Designing a nanobody against a ureidoglycine aminohydrolase cupin domain

The target is an (S)-ureidoglycine aminohydrolase cupin domain-containing protein from Betaproteobacteria.

Target sequence: MSASAPAASAPFLSDFRADPAPVHDNPRPDRLVQGNPDRTTWTHYSAPQGDFDCGFWACEPGAWRIAFPAGKEEFFHVISGRLRITSHAGEAREFGPGDACVIPAGFEGVFEVIEPVRKHFVVIDRNAG

Starting nanobody, numbered sequentially rather than by an antibody scheme: DVQLVESGGGLVQPGGSLRLSCAASGFTISDRETGWFRQAPGKEREFIGAIVGAGGSTYYAISERGRFTISRDNSKNTLYLQMNSLRPEDTAVYYCAAEGPRRRGYNGDQPWDYWGQGTLVTVSS

A model of the two together, with the target as the first chain:
């Protein structure tokens, strides 16, 4: 018996061993600070409600402005490469392999990829529509 | 429905000033990033600057040299562009824009989905 809709399927683990189709993009041009880095996203799980996504991400060197809206937060863990996040107030933190970070709701700053980055990510967006 | 309506354009002499307004309806202006673009005849649409929804920080195109200031009045749900020291090369149609609704998935950037119809600014000697 097959489920007639995605929401009818019994839940199971998502172990990141699948090969989801990657989504390729670049930062929005008005946010660019340096370069125009290629970003690639492999989404391994998306909650049916649309408010929780996680997967794997890769990015070439470059920098762009980020601004997290109310209700959006991201956890990430760096697998390889090196990145730096500088807040709007000028305080910076660098992250390399094995480092983790939470970008909280309302955060404004610059996301800079110094060496090609690969990371796991989890994003929650309580106001995703 | 989301609507953006620009006003305040017109003819101005070089060296003059002009303030453009963008009245927003269908959303609360402090809930989304909003900004200004312009398009001169024969040129691509050019980003001027934006104001972040939460927090209210402003940022401007790298090429901007400080003659333009973006602000908003949340009580009037209105975005402003103050333009000073205007030059003939500032002649363009000026557009107000807003980010679209938040999209599902891991995408840090929302597209500029909503645009006003534009208001013409002519700077003539």
């Amino acid at each position: 018996m097959s489920a007639s809709a995605p929401a009818a399927s019994a839940p199971f683990l998502s172990d990141f061993r699948a090969d989801p189709a990657p989504v390729h993009d670049n930062p929005r041009p008005d946010r660019l600070v340096q370069g125009n880095p290629d970003r690639t996203t492999w989404t391994h799980y998306s909650a049916p409600q649309g408010d929780f996504d996680c997967g794997f991400w890769a990015c070439e060197p470059g920098a762009w402005r980020i601004a997290f809206p109310a209700g959006k937060e991201e956890f990430f863990h760096v697998i390889s490469g090196r990145l730096r996040i500088t807040s709007h107030a000028g305080e910076a933190r660098e992250f390399g392999p094995g480092d983790a970070c939470v970008i909280p709701a309302g955060f404004e700053g610059v996301f800079e990829v110094i060496e090609p980055v690969r990371k796991h990510f989890v994003v929650i967006d309580r106001n995703a529509g | 429905d989301v609507q953006l309506v620009e006003s305040g354009g017109g003819l101005v002499q070089p060296g003059g000033s002009l303030r453009l307004s963008c009245a927003a309806s269908g959303f609360t202006i402090s809930d989304r990033e909003t900004g200004w673009f312009r398009q001169a005849p024969g040129k691509e649409r050019e980003f001027i600057g934006a104001i972040v929804g939460a927090g209210g920080s402003t940022y401007y195109a790298i090429s901007e040299r400080g003659r333009f200031t973006i602000s908003r009045d949340n009580s009037k749900n209105t975005l402003y562009l103050q333009m000073n020291s205007l030059r003939p090369e500032d002649t363009a149609v000026y557009y107000c824009a807003a980010e679209g609704p938040r999209r599902r998935g891991y995408n840090g950037d929302q597209p500029w989905d909503y645009w006003g119809q534009g208001t013409l600014v002519t700077v003539s000697s």

Every structure and binding outcome here is a computed prediction, not a measurement.

The first variant carries two binder replacements in CDR3, R104Y and D109E, and is predicted to bind about as tightly as the starting design. Tyr104 still lies against target Gly50 but lacks the arginine's hydrogen bond to the backbone of target Ala47. Glu109 keeps the salt bridge to target Arg39, while giving up the one to Arg31 and a hydrogen bond to the Arg28 backbone. The pair is tolerated, but the start remains the incumbent, the best design so far, on which each new variant is built.

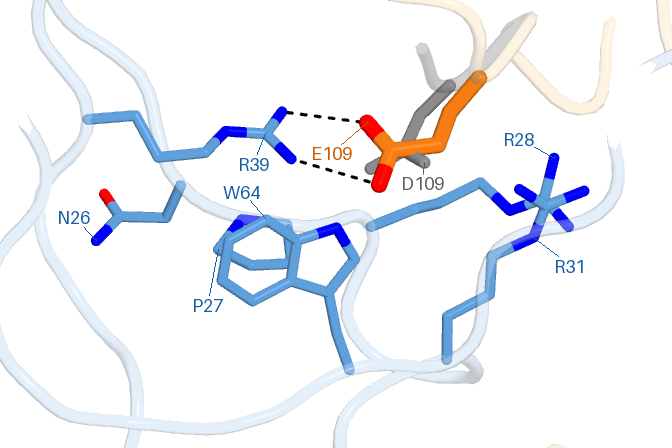
D109E among target residues including Arg28, Arg31 and Arg39, with the old side chain gray, the new one orange and the target blue. Dashes in these pictures mark polar contacts in a single prediction; the description keeps to bonds found in a majority of the models.

The replacement D109W counts as a predicted loss for binding. Tryptophan rests against target Arg28, but reproduces neither the aspartate's hydrogen bond to that backbone nor its salt bridges to target Arg31 and Arg39. This arginine-rich patch appears to prefer an acid to a large neutral ring.

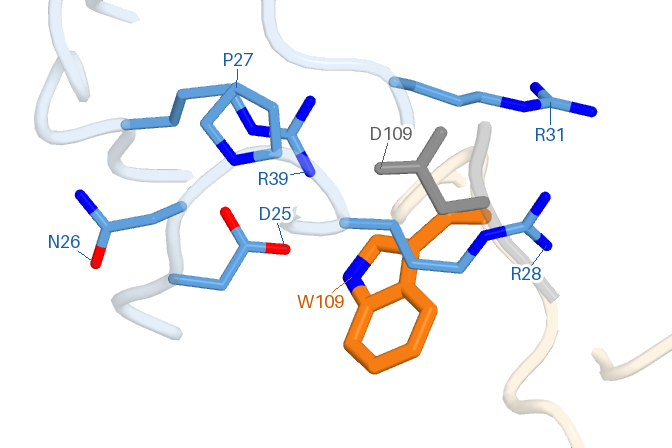
D109W with target residues including Arg28, Arg31 and Arg39.

Predicted binding strength for the Q110G variant is lower than for the incumbent. Position 110 bonds to target Arg28 through its backbone, and glycine keeps that bond. Elsewhere, however, binder Tyr59 and Asp109 lose hydrogen bonds to target Arg28, and binder Arg102 loses one to target Ala70. Glycine's flexibility may unsettle the loop and the way it sits on the target.

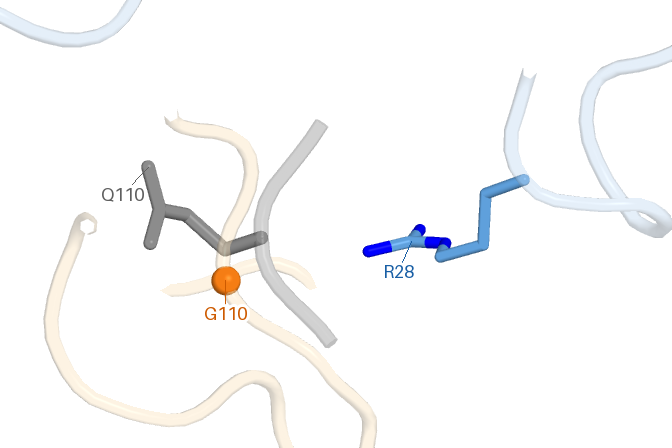
Q110G beside target Arg28.

Versus the incumbent, the variant combining A54K and D109W is predicted to bind far worse. Trp109 again forfeits the aspartate's salt bridges and hydrogen bond. In CDR2, Ala54 has no lasting contact, and Lys54 only grazes target Glu108. The loss exceeds that of D109W alone, suggesting that lysine adds a cost in this pairing, though the contacts do not show why.

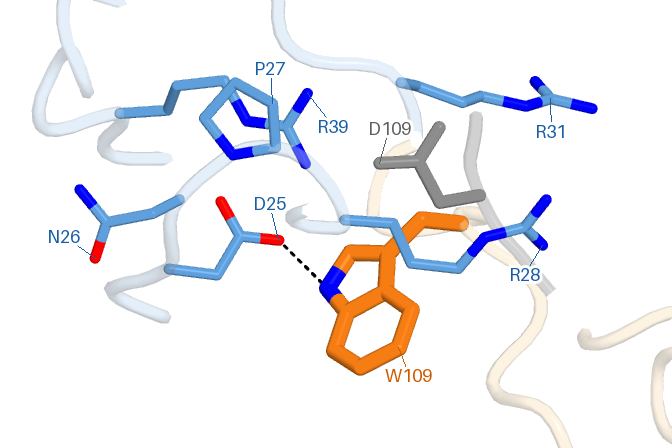
The D109W site of the double variant, with target residues including Arg28, Arg31 and Arg39.

In the calculations, E99W weakens binding greatly. Binder Glu99 forms salt bridges with target Arg28 and Arg31, whereas the tryptophan cannot be placed reliably, so its contacts are unknown. Removing a counter-charge for two arginines is a likely cause, and the added bulk may contribute.

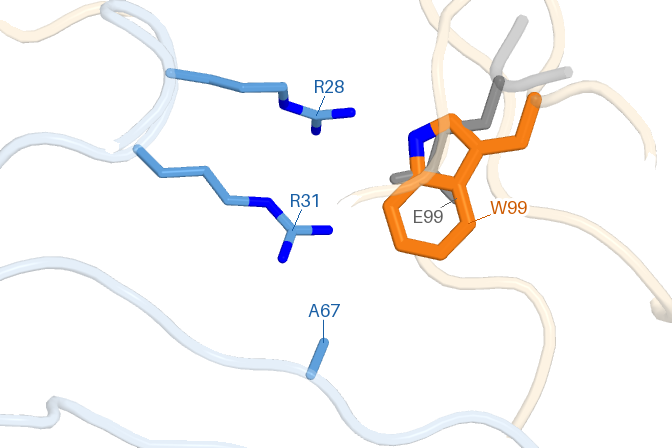
E99W with target Arg28, Arg31 and Ala67.

Under S57H and R102L together, modelled binding is worse. Binder position 57 trades a hydrogen bond to target Glu108 for contact with His88. Leu102 lies against target Lys72, Val123 and Asp125, without the arginine's salt bridge to Asp125 or its hydrogen bond to the Ala70 backbone. Both replacements exchange polar bonds for packing, and their effects cannot be separated.

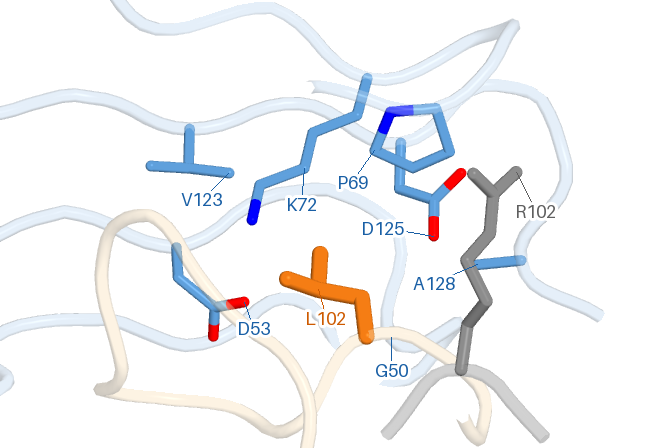
R102L with target residues including Pro69, Lys72, Val123 and Asp125.

The variant with R104S and W112Y is expected to form a weaker complex than the incumbent. Ser104 touches target Gly50 but loses the bond to the Ala47 backbone. Tyr112 stays against target Arg28, yet lacks the tryptophan's packing and hydrogen bond with Asp30. Binder Tyr59 also loses its bond to target Arg28. Either replacement could be responsible.

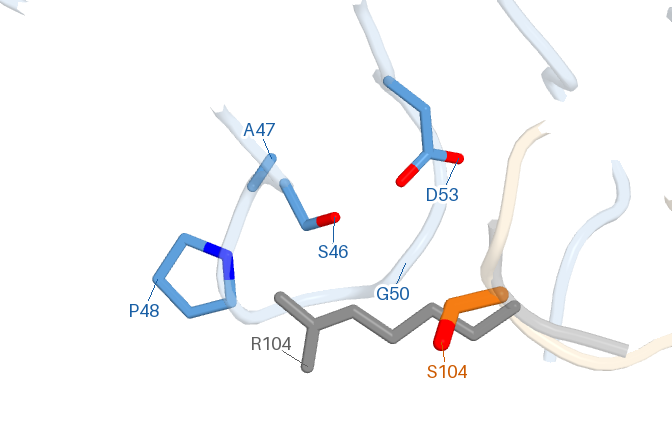
R104S with target residues including Ala47, Gly50 and Asp53.

A54H can be called neutral for predicted binding. Alanine makes no stable contact, and histidine merely brushes target Glu108, so this peripheral position seems to offer it little to grip. The starting design is still the incumbent.

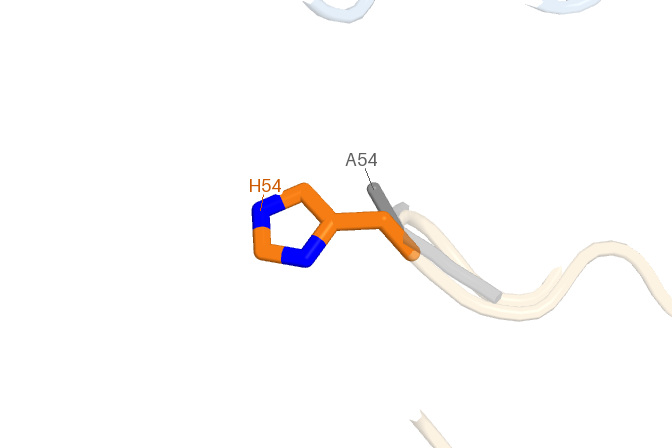
A54H, with no target residue near enough to be drawn.

Computed binding strength for the Y106H variant is higher than for the incumbent. Binder Tyr106 sits among target Thr41, Trp57, Glu74, Phe121 and Val123, with hydrogen bonds to Glu74 and Lys119. Histidine leaves Thr41 and Val123, but keeps both bonds and adds another to Trp57. A smaller ring with two nitrogens probably suits this partly polar pocket better.

Nearby, binder Arg104 gains contact with target Ser46 and Asp53 and a hydrogen bond to the backbone of target Phe52. In exchange, binder Arg102 leaves target Asn127, and binder Asp109 loses its salt bridge to target Arg31. Y106H is carried forward as the new incumbent.

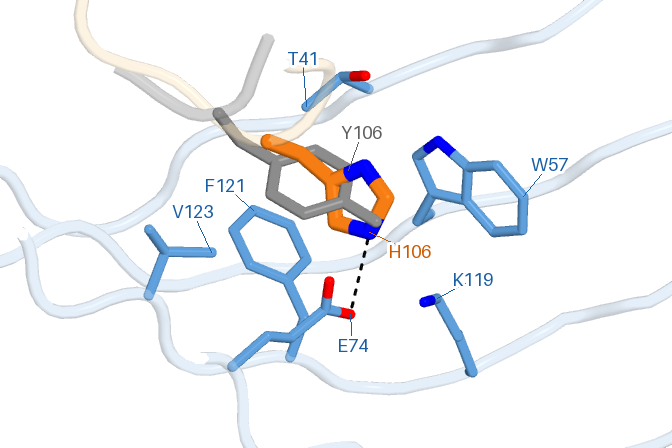
Y106H among target Thr41, Trp57, Glu74, Lys119, Phe121 and Val123.

Against this incumbent, Q110D is predicted to bind worse. The backbone bond to target Arg28 survives, but the new acid forms no salt bridge with it, and binder Arg104 loses its hold on target Ser46 and Phe52. As with glycine, the losses appear elsewhere, which suggests that Gln110 helps maintain the shape of CDR3.

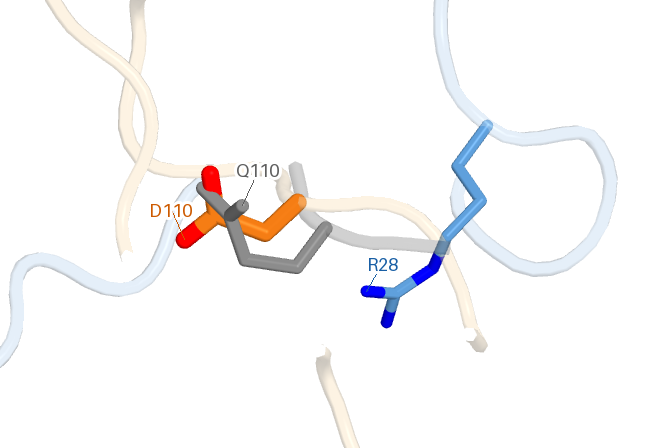
Q110D beside target Arg28.

In the calculations, Y59F with R102N leaves binding about unchanged. Lacking a hydroxyl, Phe59 gives up hydrogen bonds to target Arg28 and Asp30, while lying against Arg65 and His88. Asn102 makes no persistent contact, and binder Arg104 loses several of its own. However, binder Arg103 takes over the contacts with target Pro69 and Ala70 and adds a backbone bond to Lys72. This rearrangement may offset the losses. Neither replacement is kept.

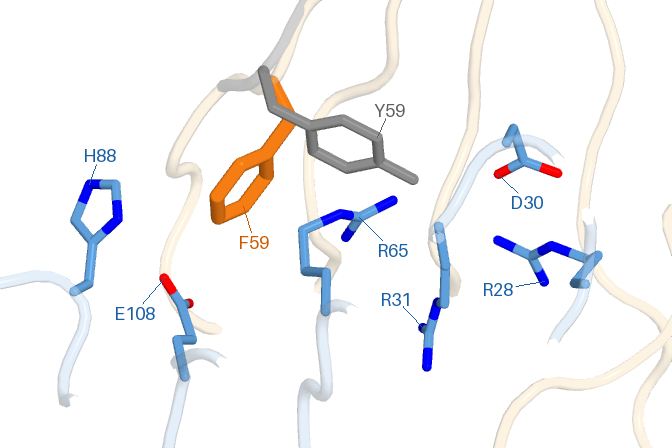
Y59F with target residues including Arg28, Asp30, Arg65 and His88.

Under S57Y and R104Y, predicted binding is worse. Tyr57, like histidine earlier, meets target His88 in place of bonding to Glu108. Tyr104 has no stable contact, whereas the arginine bonds to the backbones of target Ala47 and Phe52 and forms a salt bridge with Asp53. R104Y is tolerated in the first variant, so the cost may lie at position 57, or in the larger role Arg104 has alongside binder His106.

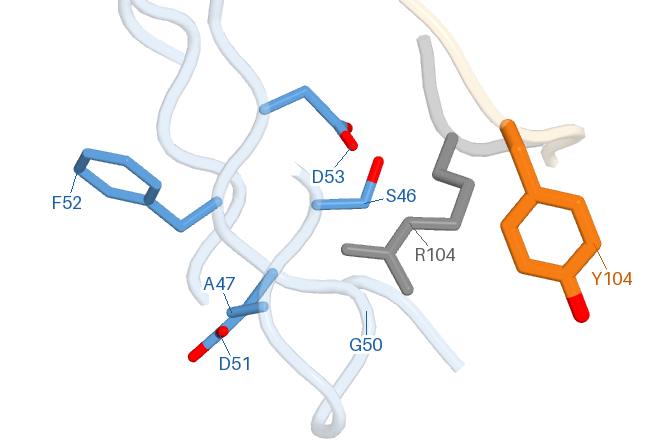
R104Y with target residues including Ser46, Ala47, Phe52 and Asp53.

The G105T variant is modelled as binding less tightly than the incumbent. Binder Gly105 skims target Asp53, Lys72 and Val123, and threonine skims only Lys72. Binder Asn107 gains a hydrogen bond to target Thr41, but binder Arg104 loses its bond to target Phe52 and its packing against Asp53. A branched side chain may restrict a loop shape that glycine permits.

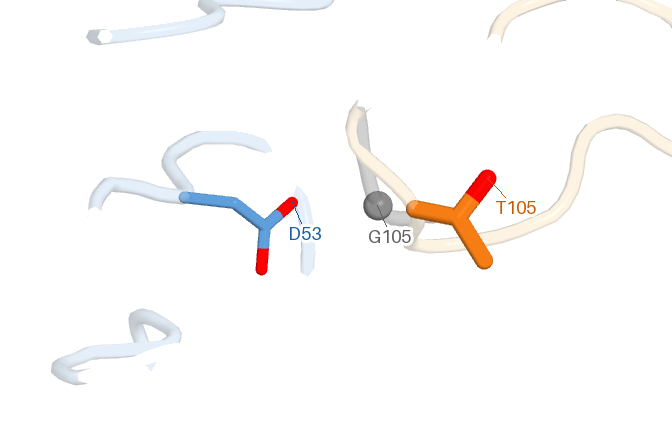
G105T beside target Asp53.

The CDR2 pair V52F and Y59H counts as a predicted gain for binding. Binder Phe52 retains valine's contacts with target Ala67 and Glu108 and also reaches Arg65. The backbones of binder Gly55, Gly56 and Ser57 gain hydrogen bonds to target Glu108. His59 stays against target Arg65 but loses the tyrosine's bonds to Arg28 and Asp30. Better seating of CDR2 plausibly outweighs that loss, although this variant alone cannot apportion credit. Both replacements enter the incumbent.

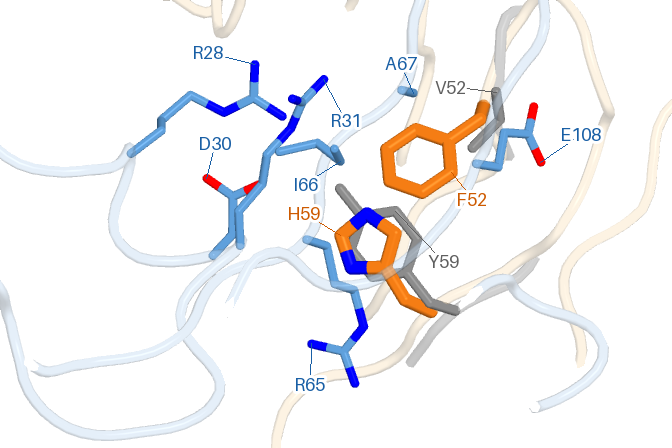
V52F and Y59H with target residues including Arg28, Asp30, Arg65, Ala67 and Glu108.

Predicted binding strength for the H59Y variant is higher than for that incumbent. The restored tyrosine recovers its hydrogen bonds to target Arg28 and Asp30 and rests against Arg31 as well as Arg65, probably because it reaches farther than histidine. This variant becomes the incumbent. It also indicates that the preceding gain comes from V52F, despite Y59H: a favorable pair can conceal an unfavorable member.

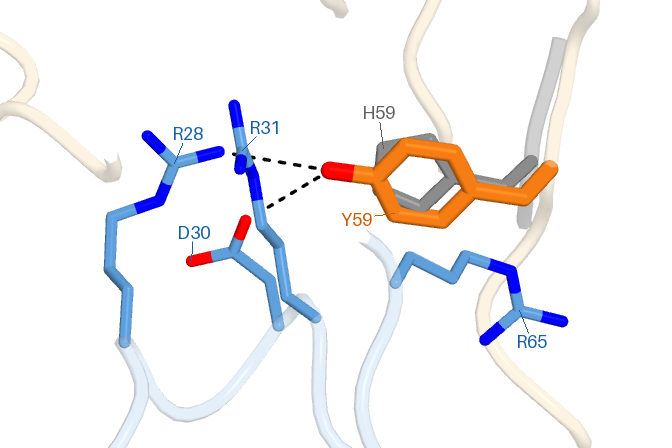
H59Y with target Arg28, Asp30, Arg31 and Arg65.

The best design overall carries V52F and Y106H. It is predicted to bind far better than the start, and its interface is modelled with confidence.

Final sequence: DVQLVESGGGLVQPGGSLRLSCAASGFTISDRETGWFRQAPGKEREFIGAIFGAGGSTYYAISERGRFTISRDNSKNTLYLQMNSLRPEDTAVYYCAAEGPRRRGHNGDQPWDYWGQGTLVTVSS

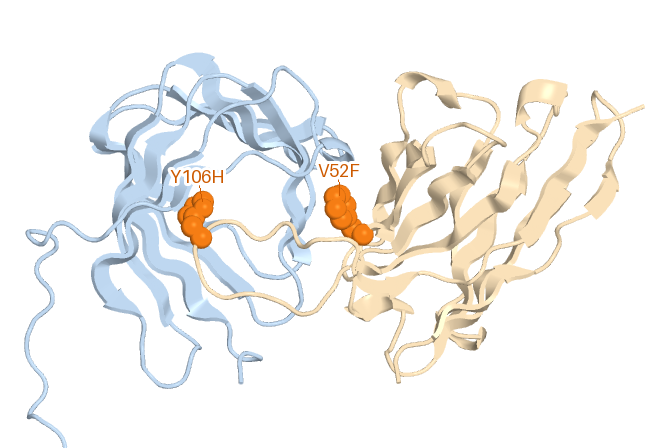
The final complex, with the target pale blue, the binder pale orange and the side chains changed by V52F and Y106H as orange spheres.

For this target, the predictions favor acids at binder positions 33, 99 and 109, facing the patch formed by target Arg28, Arg31 and Arg39. Beside them, binder Tyr59 and Trp112 supply aromatic rings that also hydrogen-bond to target Asp30. Histidine is preferred to tyrosine at binder position 106, where it bonds to target Trp57, Glu74 and Lys119. Phenylalanine is preferred to valine at binder position 52, where it spans target Arg31, Arg65, Ala67 and Glu108.

The predictions also favor keeping binder Gly105 and Gln110, apparently for loop shape. The polar contacts of binder Ser57, Arg102 and Arg104 seem worth retaining, though these residues, like Trp112, are changed only in paired replacements, and each arginine is dispensable in one pairing. The changes to avoid are tryptophan in place of the acids at binder positions 99 and 109, histidine at 59, threonine at 105, and glycine or aspartate at 110.